Researcher: The binder covers a largely helical, hydrophobic surface of the Flavobacterium heme NO-binding protein.

Target sequence: MHGVVNQAIEGLIIEKFGKEAWDEICVASNCQDTTFYNNQNYSDSLTYNLAINASKILQINLDDLLFEFGRYWVLTIANEKYNALLRSVGTNLTDFLIQLPNFHSRVMLYYPNIIPPEFKVKVISPTRIHLHYYSKRPGLECFVTGILDGLKTFFQSDCSIQLMEKGNEGEYHKILFEVRT

Starting 93-residue minibinder: SSIFEDFFYFVLLFNMMKIMEAIKKGVKFPKDGYEYELSPKDAEKVFKFLKEKNKDEPIGFAFEDLLENYSAEEVIEIFKKYGIELKLIKKLQ

Modeller: Its first helix supplies most of the interface. All structures and binding changes here are computed from modelled interfaces, not measured. Each design is compared with the parent sequence, the best so far.

Researcher: Would binder substitutions F8L, V11I and M16Q be expected to raise or lower binding?

Modeller: Lower it greatly, most likely. In the parent, F8 touches target H2 and V4, V11 meets target V4 and W73, and M16 lies against target R106, V107 and Y110. The variant cannot be placed reliably, so its contacts offer no explanation.

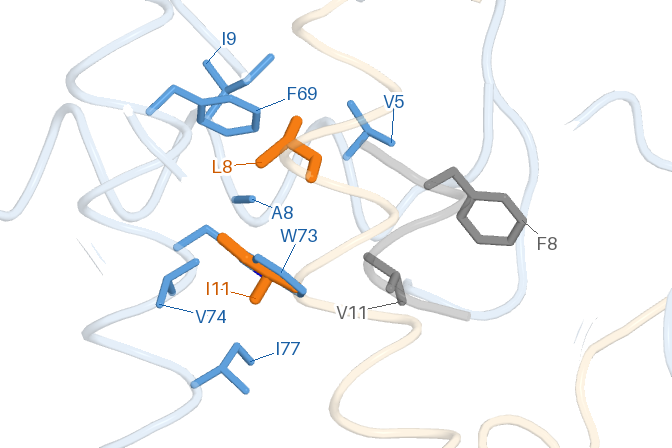
F8L and V11I overlaid on the parent's pose near target V5 and W73, with old side chains gray, new ones orange and target residues blue. Here and below, any dashes link polar atoms that lie close in one sampled model; the description keeps to bonds found in a majority of the models.

Researcher: Is the D6E, V11Q, L12M design predicted to be the better binder?

Modeller: No, predicted far worse. E6 keeps the hydrogen bonds to target Y133 and S135 and the salt bridge to R137. However, Q11 puts a polar amide against target V4 and W73, and M12 trades target V107 for I114, possibly weakening the hydrophobic fit.

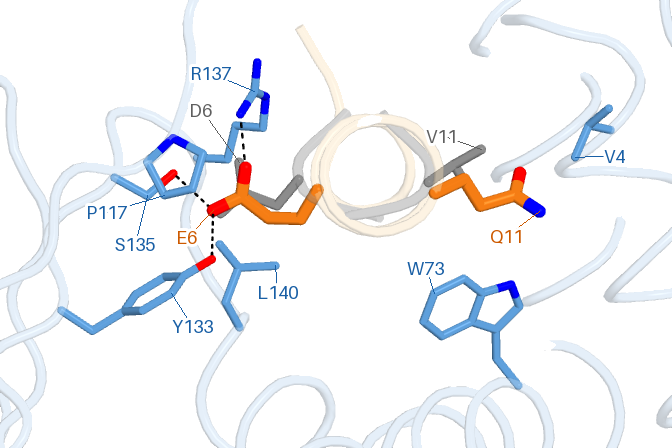
D6E and V11Q with target V4, W73, Y133 and R137.

Researcher: What would you anticipate from S2D, F7L and M17A?

Modeller: A decline in predicted binding. Position 2 remains peripheral, while L7 loses target A8 and W73, and A17 loses target L85. Together, the smaller side chains may leave this surface underfilled.

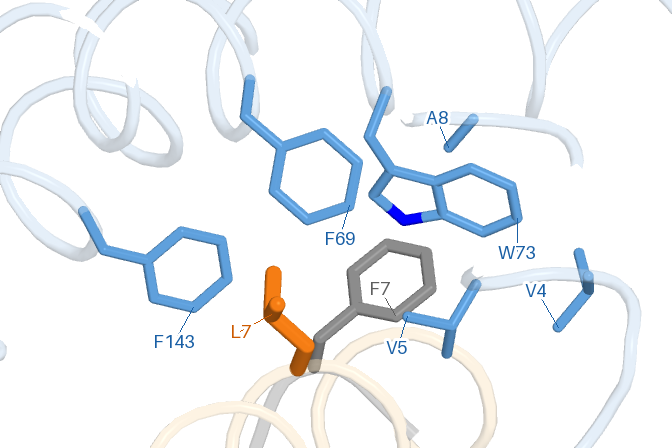
F7L with target A8, F69 and W73.

Researcher: Do L13N and F14I give better affinity than the parent sequence has?

Modeller: No, poorer predicted affinity. L13 rests against target F103 and H104, which polar N13 only grazes. I14 keeps target W73 and Y82 but loses L86 and F96, so reduced hydrophobic burial is plausible.

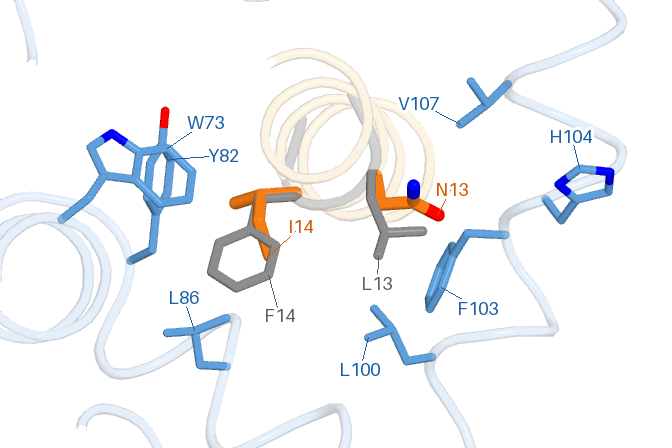
L13N and F14I with target W73, Y82, F103 and H104.

Researcher: Should V11I and E21Y raise or lower binding?

Modeller: Neither; predicted binding stays about the same. I11 still meets target V4 and W73, and Y21 still meets target L85. The starting design remains the parent.

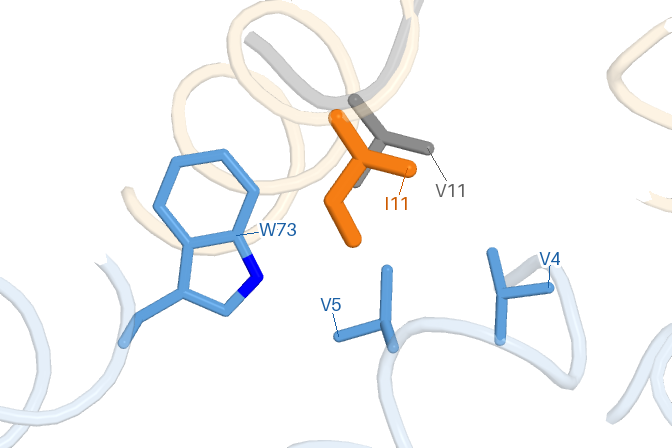
V11I with target V4, V5 and W73.

Researcher: Is the I3G, F8R, I59M design predicted to bind better?

Modeller: No, predicted much worse. G3 gives up packing against target L66, L140 and F143, and charged R8 keeps target H2 but loses V4. M59 preserves its contacts, so suspicion falls on the first helix.

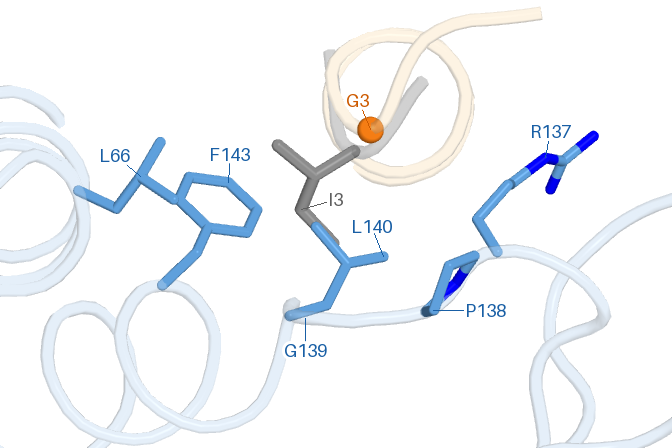
I3G with target L66, L140 and F143.

Researcher: What outcome would you expect from M17D and E21N?

Modeller: A steep predicted decline. Both original residues touch target L85, and M17 also reaches target F96 and F103. Burying aspartate there could be costly, but no dependable pose emerges to show the new contacts.

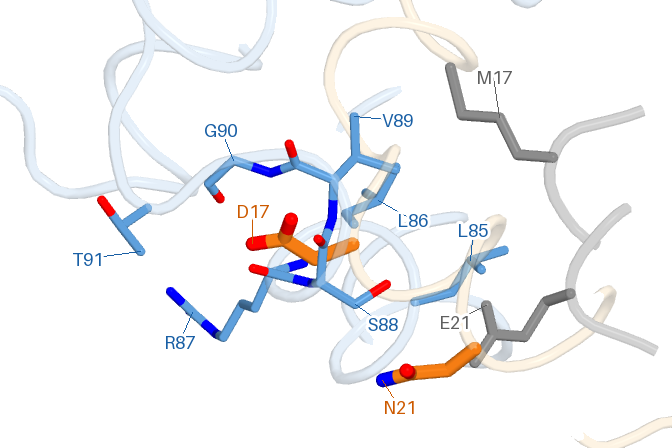
M17D and E21N overlaid on the parent's pose near target L85 and V89.

Researcher: Do E5D, E21Y and E57Y improve affinity?

Modeller: Yes, better predicted affinity, and this becomes the parent sequence. Y57 exchanges a backbone hydrogen bond to target Y111 for a hydrogen bond to N38 and packing against N38 and N39. D5 loses the salt bridge to target R137 but avoids the like-charged D44. Y21 stays on target L85. No substitution can be credited alone.

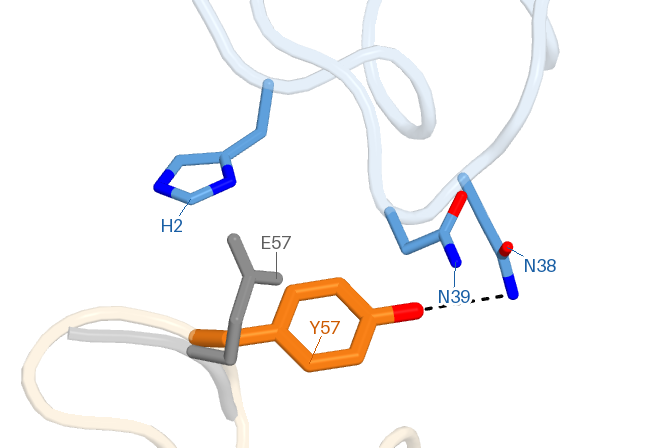
E57Y with target H2, N38 and N39.

Researcher: Would I3L, Y57H and P58N raise or lower binding?

Modeller: Lower it, the predictions suggest. L3 retains target L66 and L140, but H57 lets go of target N38 and N39. A new hydrogen bond from N58 to target N113 apparently fails to compensate.

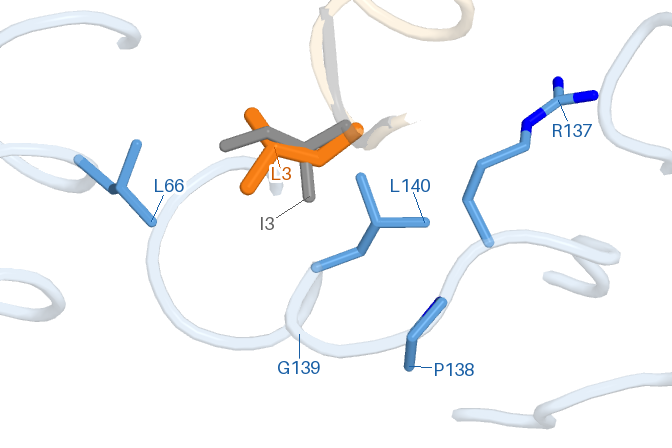
I3L with target L66 and L140.

Researcher: Is the N15D, K18Y, F61M design the better binder?

Modeller: Yes, predicted better, and all three carry forward. D15 keeps its hydrogen bond to target Y82 and adds packing there. Y18 extends beyond target Y82 and L85 to L86 and V89, while M61 shifts from target V4 to K81 and Y82. Fuller coverage of this patch may explain the gain, although binder D5 now sits near target D44.

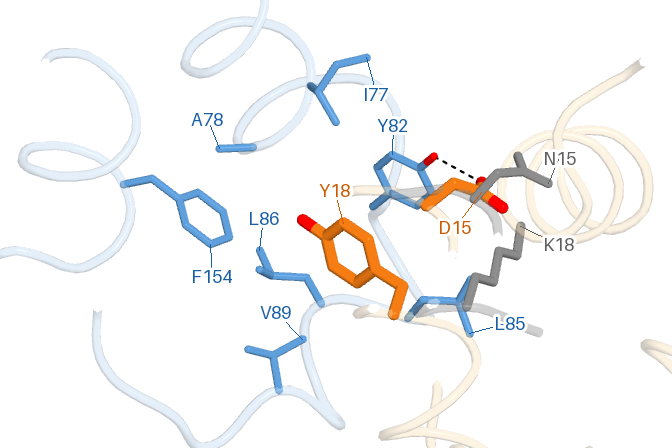
N15D and K18Y with target Y82, L85, L86 and V89.

Researcher: What would you anticipate from V11G, A22T and K51R?

Modeller: A large predicted decline. G11 scarcely reaches target W73, and glycine may destabilize the helix. R51 keeps the hydrogen bond to target Y110's backbone but stops packing against Y110 and Y111. T22 makes no lasting contact.

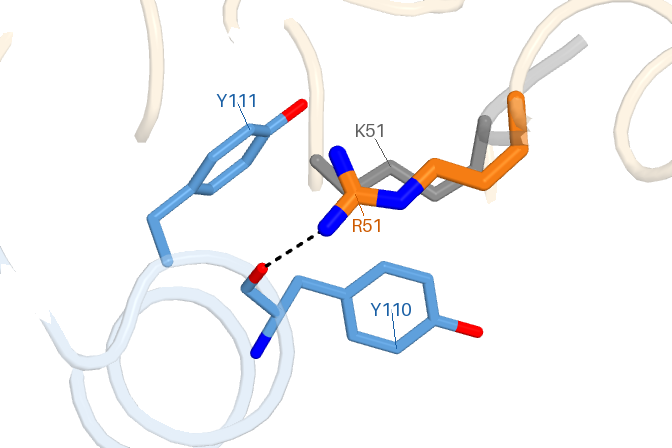
K51R with target Y110 and Y111.

Researcher: Do F7Y, F29S and I59Q give better affinity?

Modeller: No, far poorer predicted affinity. Y7 adds a hydrogen bond to target W73, but S29 loses target A84, and Q59 loses packing against target Y110 and Y111 and the backbone hydrogen bond to Y111. Those losses may outweigh the new bond.

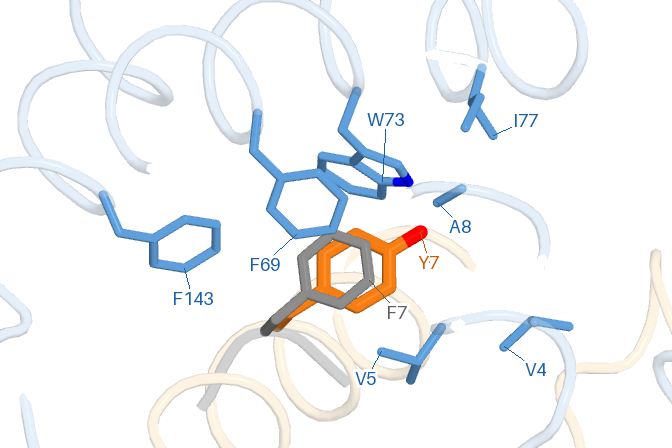
F7Y with target F69, W73 and F143.

Researcher: Should Y18E, I19T and F47L raise or lower binding?

Modeller: Lower it, as modelled. E18 no longer reaches target L86 and V89, nonpolar residues ill suited to a carboxylate. L47 moves from target L85 to Y110, and position 19 stays off the interface.

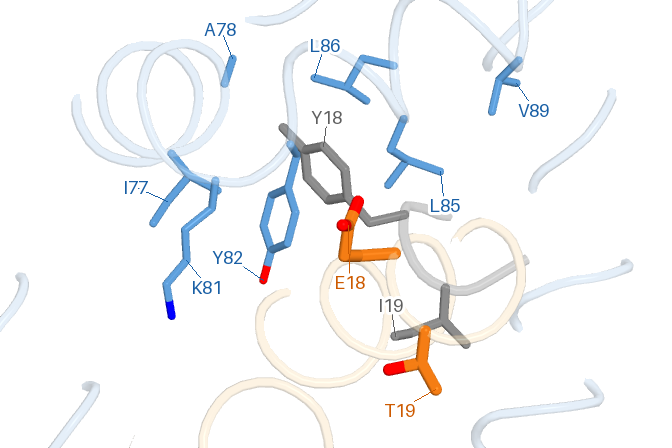
Y18E and I19T with target Y82, L85, L86 and V89.

Researcher: Is the F7L, Y18F, A22T design the better binder?

Modeller: No, predicted comparable, so the parent stays. L7 again loses target A8 and W73. F18 adds target F154, while T22 touches target L85 and hydrogen-bonds to S88, perhaps offsetting that loss.

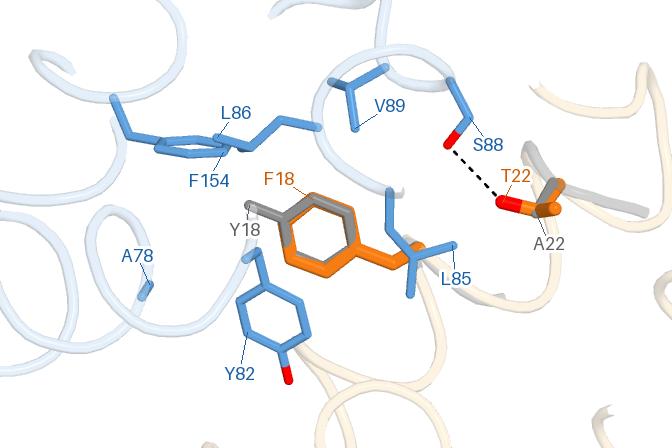
Y18F and A22T with target L85, S88 and F154.

Researcher: What would you expect from L13I and I19V?

Modeller: A predicted improvement, and both carry forward. I13 retains target L100, F103 and H104 and adds F96 and V107. Position 19 has no stable target contact either way, so the shape of I13 is the likelier cause, though it is not isolated.

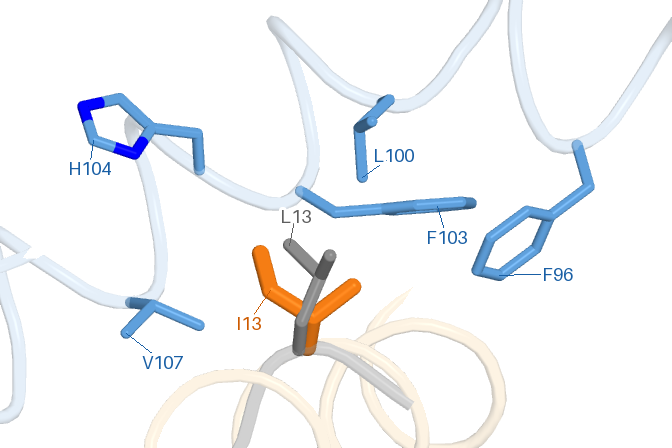
L13I with target F96, F103 and V107.

Researcher: Do F7Y, M17I and F47V give better affinity than this parent sequence has?

Modeller: No, poorer predicted affinity. Y7 keeps its neighbours but gains no hydrogen bond to the target, possibly leaving its hydroxyl unsatisfied. I17 trades target F155 for L85, and V47 leaves target L85 for Y110.

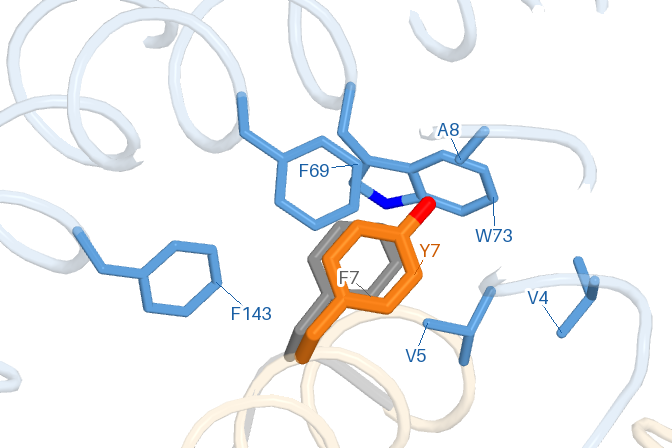
F7Y with target V5, F69 and W73.

Researcher: Would I3K and I13Q be expected to raise or lower binding?

Modeller: Lower it sharply, by prediction. K3 loses target F143, Q13 loses target F96 and L100, and binder Y9 loses its hydrogen bond to target H104. Both substitutions bring polar groups to hydrophobic patches, probably at a cost.

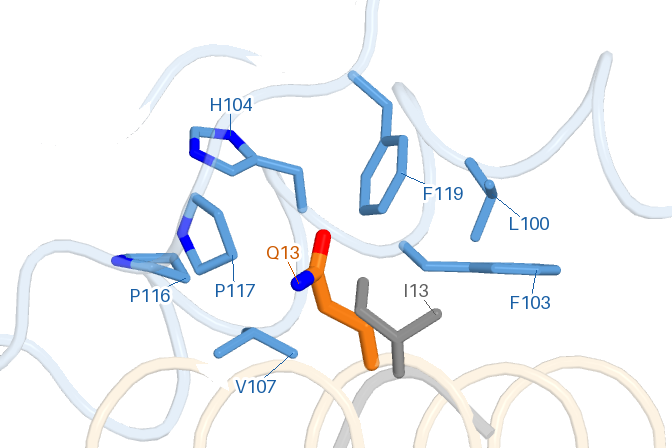
I13Q with target L100, F103 and H104.

Researcher: Which design is best overall?

Modeller: The one combining E5D, L13I, N15D, K18Y, I19V, E21Y, E57Y and F61M, predicted to bind far better than the start.

Final sequence: SSIFDDFFYFVLIFDMMYVMYAIKKGVKFPKDGYEYELSPKDAEKVFKFLKEKNKDYPIGMAFEDLLENYSAEEVIEIFKKYGIELKLIKKLQ

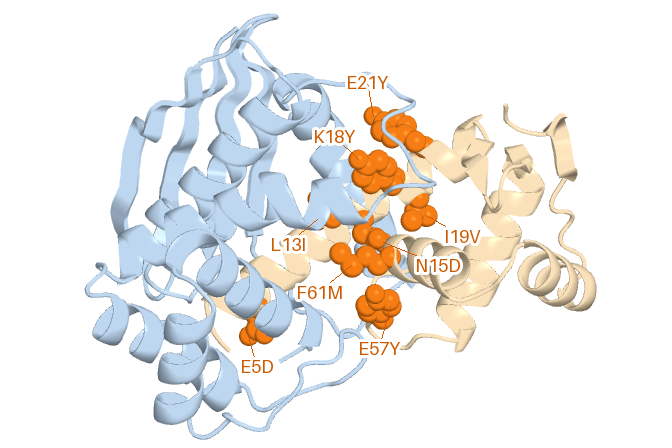
The final complex, with the target pale blue, the binder pale orange and substituted side chains as orange spheres.

Researcher: What does this target want from a binder?

Modeller: The predictions favor a broad hydrophobic helix face. Binder I3, F4, F7, F10, V11 and F14 cover the region around target F69, W73 and F143. Binder I13 and M17 meet target F96 and F103, and an aromatic at binder position 18 covers target Y82, L85 and L86. Hydrogen bonds join binder D6, Y9, D15 and Y57 to target Y133, H104, Y82 and N38, respectively, while binder K51 and I59 hold target Y110 and Y111.

The predictions disfavor glycine or polar side chains at binder positions 3 and 11, amides at 13, and small or acidic residues at 17. Because the substitutions come in groups, each of these preferences remains an inference.